# Substitutions in a nanobody against a bacterial methylated-DNA--[protein]-cysteine S-methyltransferase

The target is a bacterial methylated-DNA--[protein]-cysteine S-methyltransferase, with this sequence: MRLTASAHGLMRAEFCDEPREADGECIETKLLQQARKELTEYYAGLRTHFEIPLDLRGTEFQLEVWRELQLIPFGTTTTYGEIAKRLMIDNGARAVGVANGMNPVAVVVPCHRVVGQKNQITGYAGGIDRKTWLLKHECSTLV

The binder is a nanobody (VHH) of 112 residues, which starts as: EVQLVESGGGLVQAGGSLRLSCVASGITVSSASLAWYRQPPGNERDWVATINPYQIVYADSVKGRFTVSRDNAKNTLYLQMNSLEPEDTATYYCWDHFNRIWGQGTLVTVSS

Backbone model:
């Protein structure tokens, strides 16, 4: 995964298949070290929640959706409609789905835990197979 | 029934190399979440590395020295261990995260 941080928190975590060089000199901050450690522990099945501070930037609506995502417990799911309902948005499931797909911090902000009705997996920025894998990984970690 | 069988352990001098194998049955290693753990004498099992279809992650103590790989045709997980140190002496175990199954272990002894 590719990580980007500010002085205040983790700004991006992206799945990638090719290397990307950092702009200018690459200096690993304490915050990036923490993010790498916590993600390593997550993939190892040794961590169920993240303590790394976030610096999320987006529209007011995106920030509301991403805040709701952070409330979804490890190893559980919710629906796009349920989030829209909590945000008091009539027929808002599609708009929530778009904001969910724009999540800049994959895994740490758990957009993979949002599914369609009847647990339908309809999309994920990292691909449907990866979303399915992440959900199975979390279930296997808890048991 | 899922089974994991480790092999390739033995006695090696410090600075040497060794490759461990974990042959799997009842699962497909290309889609599995597999890990290497090690148990030093008189201590608890320590996580070494994990491999899944999307990520390979290592413990800090082995980064740059150990490499995990798999051979899908042989349904086998490997641990290549280079620049071995006496602190690497342990019984090494293969772990299947999805089925929560351990192998029997293979002993690695690194002499000074």
């Amino acid at each position: 995964m590719r990580l980007t941080a500010s002085a205040h928190g983790l700004m991006r975590a992206e799945f990638c298949d090719e290397p990307r060089e950092a702009d200018g000199e690459c200096i690993e901050t304490k915050l990036l070290q923490q993010a790498r450690k916590e993600l390593t522990e997550y993939y190892a099945g040794l961590r169920t929640h993240f303590e790394i501070p976030l610096d999320l930037r987006g529209t007011e609506f995106q920030l509301e959706v991403w805040r709701e995502l952070q409330l979804i417990p490890f190893g559980t799911t919710t629906t796009y409609g349920e989030i829209a309902k909590r945000l008091m948005i009539d027929n808002g499931a599609r708009a929530v789905g778009v904001a969910n797909g724009m999540n800049p911090v994959a895994v740490v902000v758990p957009c993979h835990r949002v599914v369609g009705q009847k647990n339908q997996i309809t999309g994920y920025a990292g691909g449907i197979d990866r979303k399915t894998w992440l959900l199975k990984h979390e279930c296997s970690t808890l048991v | 029934e899922v089974q994991l069988v480790e092999s390739g352990g033995g006695l090696v001098q410090a600075g040497g190399s060794l490759r461990l194998s974990c042959v799997a049955s009842g699962i497909t290693v290309s889609s599995a979440s597999l890990a290497w753990y090690r148990q030093p004498p008189g201590n608890e099992r320590d996580w070494v590395a994990t491999i899944n279809p999307y990520q390979i992650v290592y413990a800090d103590s082995v980064k740059g020295r150990f490499t995990v790989s798999r051979d899908n045709a042989k349904n086998t997980l490997y641990l290549q261990m280079n620049s071995l140190e006496p602190e690497d002496t342990a019984t090494y175990y293969c772990w299947d995260h999805f089925n929560r199954i351990w192998g029997q272990g293979t002993l690695v002894t690194v002499s000074s």

Every structure and binding outcome here is computed, and none is measured. Residues are numbered sequentially along each chain, without an antibody numbering scheme.

The site spans two helical stretches of the target, one bearing T40, Y43 and A44, the other R130, W133, K136, H137 and S140, followed by a short tail ending at V143. At the start, the binder's CDR2 lies against T40, Y43, R130 and W133, while CDR3 reaches from W133 to the tail. The binder's framework residue W47 rests on the target's T40, A44 and L46. Each step makes one substitution in the running best.

## Step 1: R100S

Q: What happens when the binder's R100, in CDR3, becomes serine?

A: R100S is predicted to bind more weakly. The arginine hydrogen-bonds to the backbone of the target's S140 and V143 and leans against V143. Serine is probably too short to reach these partners, although the variant has no reliable modelled pose in which to check.

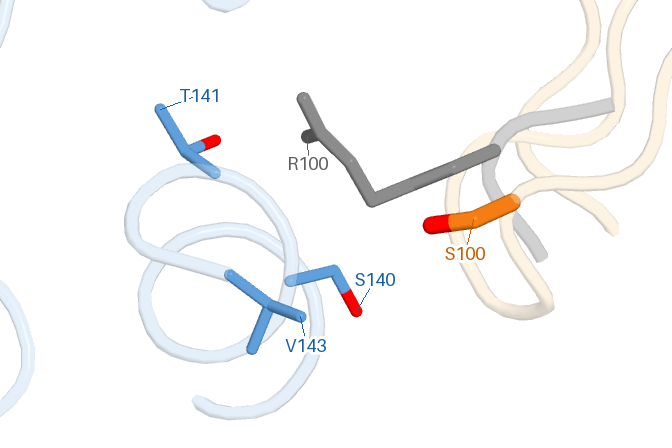
R100S is shown near the target's S140, T141 and V143, with the old side chain gray, the new one orange and target residues blue. Only one of the repeated predictions is pictured each time, with dashes for its possible hydrogen bonds; the text goes by what most predictions agree on, which may be fewer bonds.

## Step 2: H97Y

Q: How does tyrosine compare with histidine at the binder's CDR3 position 97?

A: H97Y comes out behind in the prediction. The histidine sits against the target's S140 and T141 and hydrogen-bonds to T141. The variant's placement is uncertain, but a larger rigid ring may be unable to bring its polar group to the same spot.

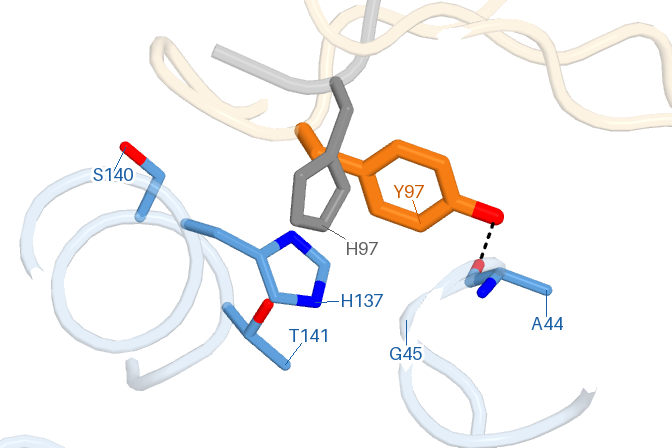
H97Y is shown with the target's H137, S140 and T141.

## Step 3: F98R

Q: What does arginine do in place of the binder's F98, also in CDR3?

A: With F98R, predicted affinity decreases. The phenylalanine nestles against the target's W133, K136 and H137. Arginine would replace a nonpolar ring with a positive charge beside K136, plausibly a poor match, though no dependable pose emerges.

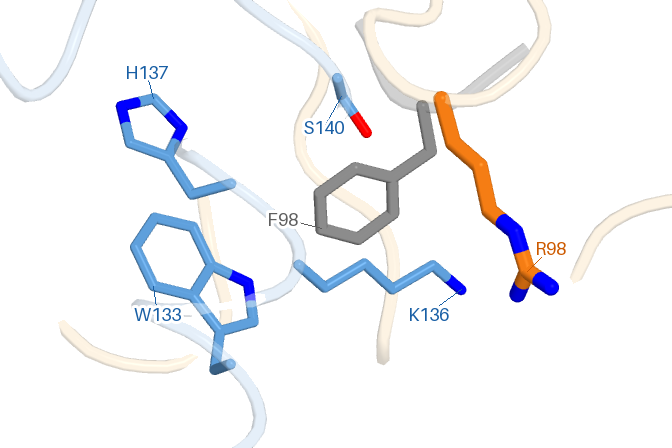
F98R, laid onto the earlier design's pose, is shown with the target's W133, K136 and H137.

## Step 4: F98L

Q: How does leucine fare at the same binder position?

A: F98L is a predicted loss, and its binding geometry is unresolved. Leucine is nonpolar and uncharged, so charge cannot be the whole story here. The target's W133, K136 and H137 seem to suit the flat face of phenylalanine better than a smaller, branched side chain.

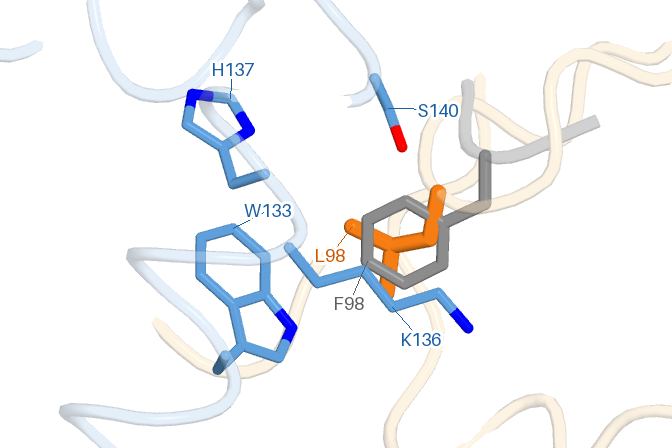
F98L is shown beside the target's W133, K136 and H137.

## Step 5: Y54P

Q: What follows when the binder's Y54, in CDR2, becomes proline?

A: Y54P is predicted to bind more weakly. The tyrosine lies against the target's R130 and W133, a natural setting for an aromatic ring. Proline offers much less surface and constrains the backbone. Either could matter, and the model is too uncertain to separate them.

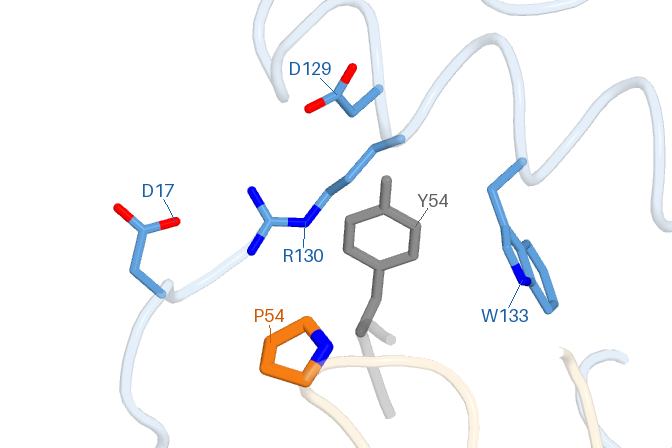
Y54P is shown with the target's R130 and W133.

## Step 6: T50Y

Q: What is the effect of tyrosine in place of the binder's T50, in CDR2?

A: Predicted affinity decreases with T50Y. The threonine only grazes the target's Y43 and A44, and the variant finds no trustworthy pose. Light contact need not mean spare room, and a bulky ring may crowd the interface here.

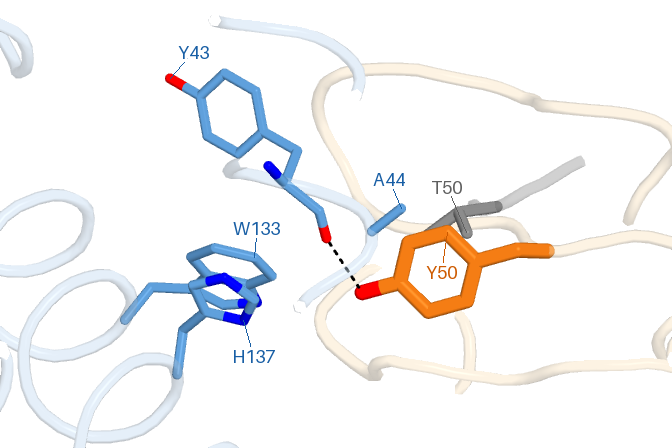
T50Y is shown near the target's Y43, A44, W133 and H137.

## Step 7: H97K

Q: What happens with lysine at the binder's CDR3 position 97?

A: H97K is predicted to bind more tightly and becomes the running best. Lysine keeps histidine's contacts with the target's S140 and T141, including the hydrogen bond to T141, and adds hydrogen bonds to the side chain and backbone of H137. A slender, flexible chain can probably place its donor group where the histidine and tyrosine rings cannot.

The wider interface shifts too. The backbone of the binder's S31 gains a hydrogen bond to the target's W133, the binder's N52 gains one to the backbone of Y43, and the binder's Y54 now meets Y43. The binder's W47 loses its contacts with T40, A44 and L46, so the predicted gain may reflect more than local bonding.

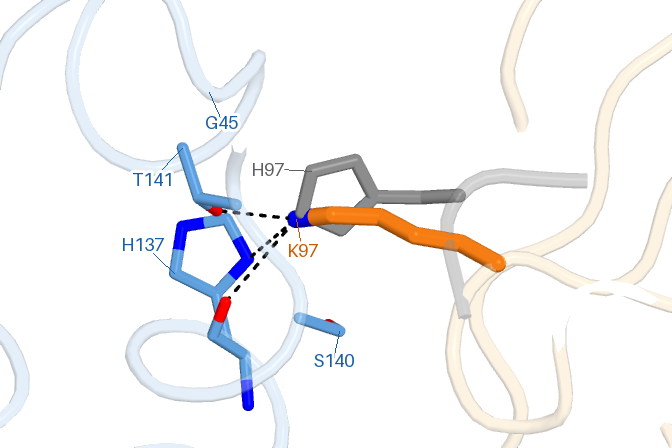
H97K is shown with the target's H137, S140 and T141.

## Step 8: N52R

Q: How does arginine compare with the binder's N52, in CDR2?

A: N52R comes out far behind in the prediction. The asparagine hydrogen-bonds to the backbone of the target's Y43 while touching W133, linking the two halves of the site. Arginine can donate hydrogen bonds too, but may be too long for this space. No credible pose is available to confirm that.

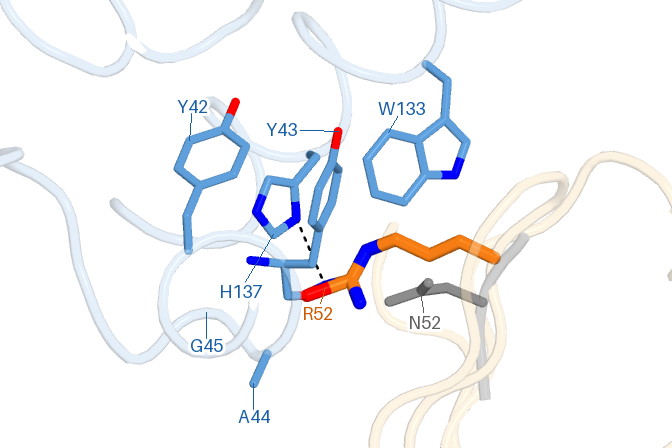
N52R is shown among the target's Y43, A44, W133 and H137.

## Step 9: F98W

Q: What does tryptophan do at the binder's CDR3 position 98?

A: F98W brings a large predicted loss and leaves the pose in doubt. Tryptophan is aromatic, like the phenylalanine that rests against the target's W133, K136 and H137, but it is bulkier. Together with arginine and leucine, it suggests that this spot selects for size and shape as well as nonpolar character.

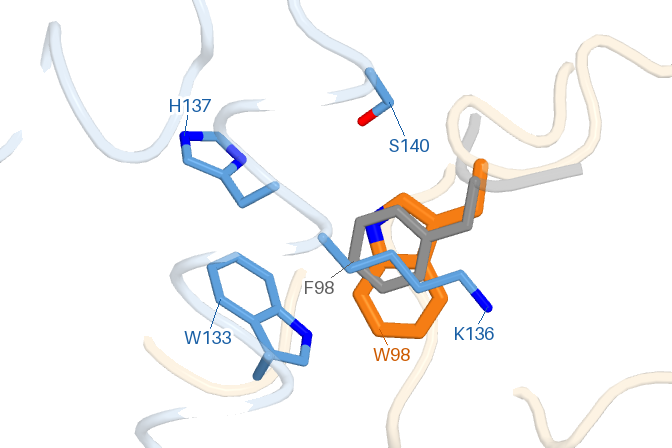
F98W is shown against the target's W133, K136 and H137.

## Step 10: A32M

Q: What happens when the binder's A32, in CDR1, becomes methionine?

A: A32M leaves predicted affinity about the same, so the running best keeps alanine. Both residues merely brush the target's W133. The extra length apparently finds no useful surface and causes no serious crowding.

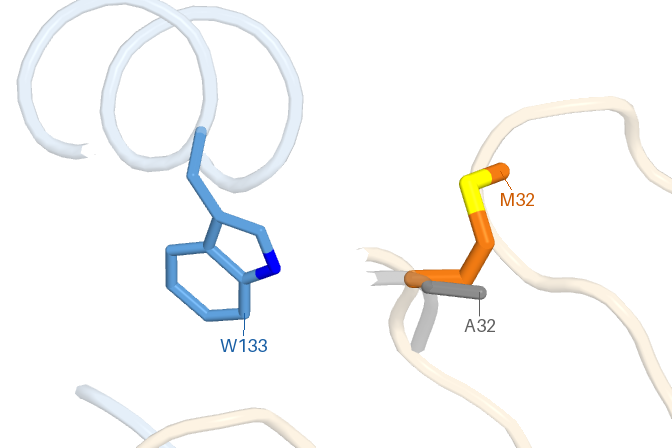
A32M is shown near the target's W133.

## Step 11: R100Y

Q: How does tyrosine fare at the binder's CDR3 position 100?

A: R100Y is predicted to bind more weakly, with no well-defined pose. In the running best, the arginine only skims the target's C139, S140 and L142, so its contacts do not explain the result. Since serine also falls behind, arginine's charge or flexible reach may matter.

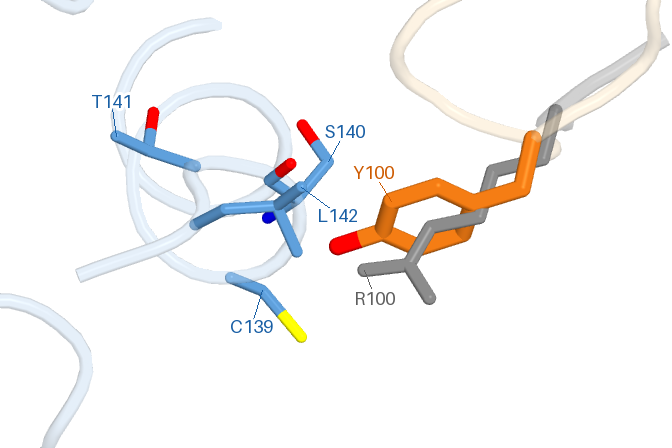
R100Y is shown with the target's C139, S140, T141 and L142.

## Step 12: S33F

Q: What is the effect of phenylalanine in place of the binder's S33, in CDR1?

A: With S33F, predicted affinity increases greatly, and this design becomes the running best. Serine hardly reaches the target's W133, whereas phenylalanine contacts A44, W133 and H137. The ring appears to fill a gap between the two helical stretches, setting nonpolar surface against a methyl group and two aromatic side chains. The binder's K97 also gains a hydrogen bond to the target's S140.

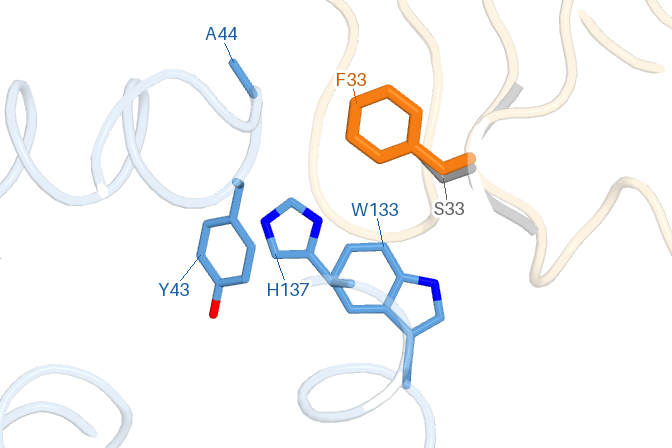
S33F is shown among the target's Y43, A44, W133 and H137.

## Step 13: Y54D

Q: What does aspartate do at the binder's CDR2 position 54?

A: Y54D is predicted to bind much more weakly, and it cannot be placed on the target with confidence. In the running best, the tyrosine contacts the target's F15, Y43 and W133, all aromatic. A short, charged side chain is a poor partner for these rings. As with proline, the likely cost is the missing aromatic surface.

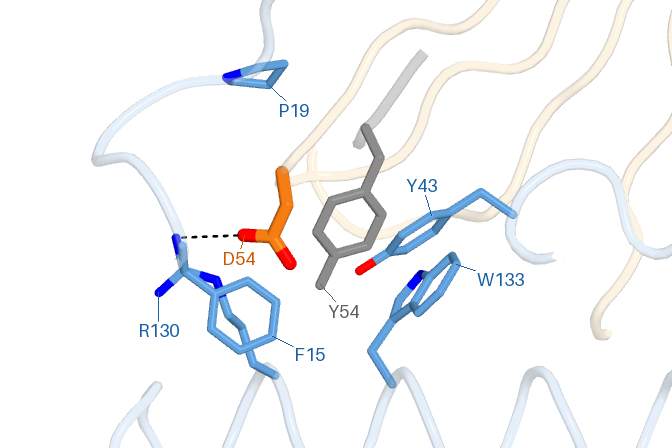
Y54D is shown with the target's F15, Y43, R130 and W133.

## Step 14: F33N

Q: How does asparagine compare with phenylalanine at the binder's CDR1 position 33?

A: F33N is a large predicted loss. Asparagine still touches the target's W133 but gives up A44 and H137. The binder's K97 loses its hydrogen bonds to S140 and to the side chain and backbone of H137, while the binder's R100 gains a contact with the target's V143. Serine and asparagine both trail phenylalanine, suggesting that the ring fills the gap and helps keep K97 aligned with its partners.

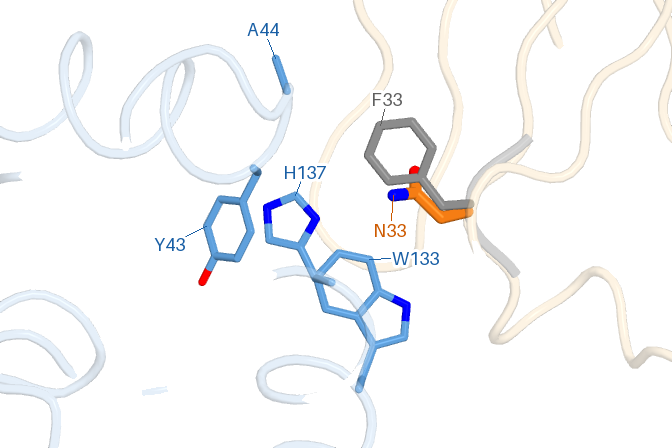
F33N is shown near the target's A44, W133 and H137.

## Step 15: Q55L

Q: What happens when the binder's Q55, in CDR2, becomes leucine?

A: Q55L comes out ahead in the prediction and becomes the running best. At this stage the glutamine touches the target's T40 and Y43 and hydrogen-bonds to the backbone of T40. Leucine gives up that bond, keeps both contacts and adds A44. Covering this patch of methyl groups and an aromatic ring seems to be worth more than a hydrogen bond that water could also supply.

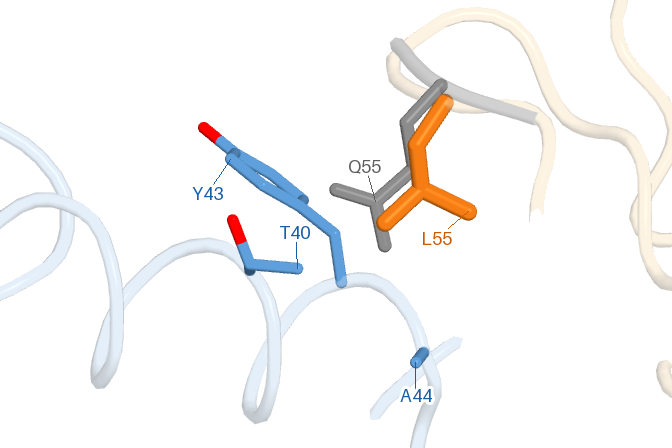
Q55L is shown with the target's T40, Y43 and A44.

## The resulting design

The overall best carries H97K, S33F and Q55L. It is predicted to bind far more tightly than the starting design, and its interface is modelled with confidence.

Its sequence is: EVQLVESGGGLVQAGGSLRLSCVASGITVSSAFLAWYRQPPGNERDWVATINPYLIVYADSVKGRFTVSRDNAKNTLYLQMNSLEPEDTATYYCWDKFNRIWGQGTLVTVSS

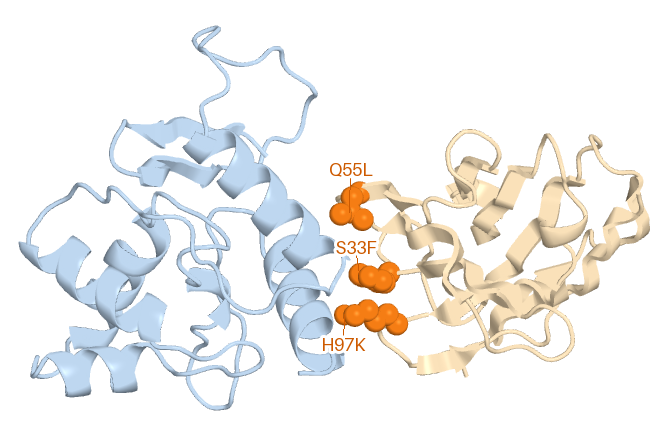
The whole final complex is shown with the target pale blue, the binder pale orange and the side chains that differ from the start as orange spheres.

## What this target wants from a binder

The predictions favor aromatic cover around the target's W133. Phenylalanine at binder position 33 bridges it to A44 and H137, tyrosine at 54 joins it to F15 and Y43, and phenylalanine at 98 spans it, K136 and H137. The binder's P53 and the backbone of S31 also contact W133. Nearby, the target's T40, Y43 and A44 favor nonpolar leucine over glutamine at binder position 55.

For polar contacts, the predictions favor a flexible lysine at binder position 97, bonding to the target's H137, S140 and T141, and a compact asparagine at 52, bonding to the backbone of Y43. Arginine remains preferred at binder position 100, for unclear reasons, while 32 accepts alanine or methionine.

In the binder, the predictions argue against small polar residues at 33, tyrosine at 50 or 97, arginine at 52, proline or aspartate at 54, serine or tyrosine at 100, and arginine, leucine or tryptophan at 98.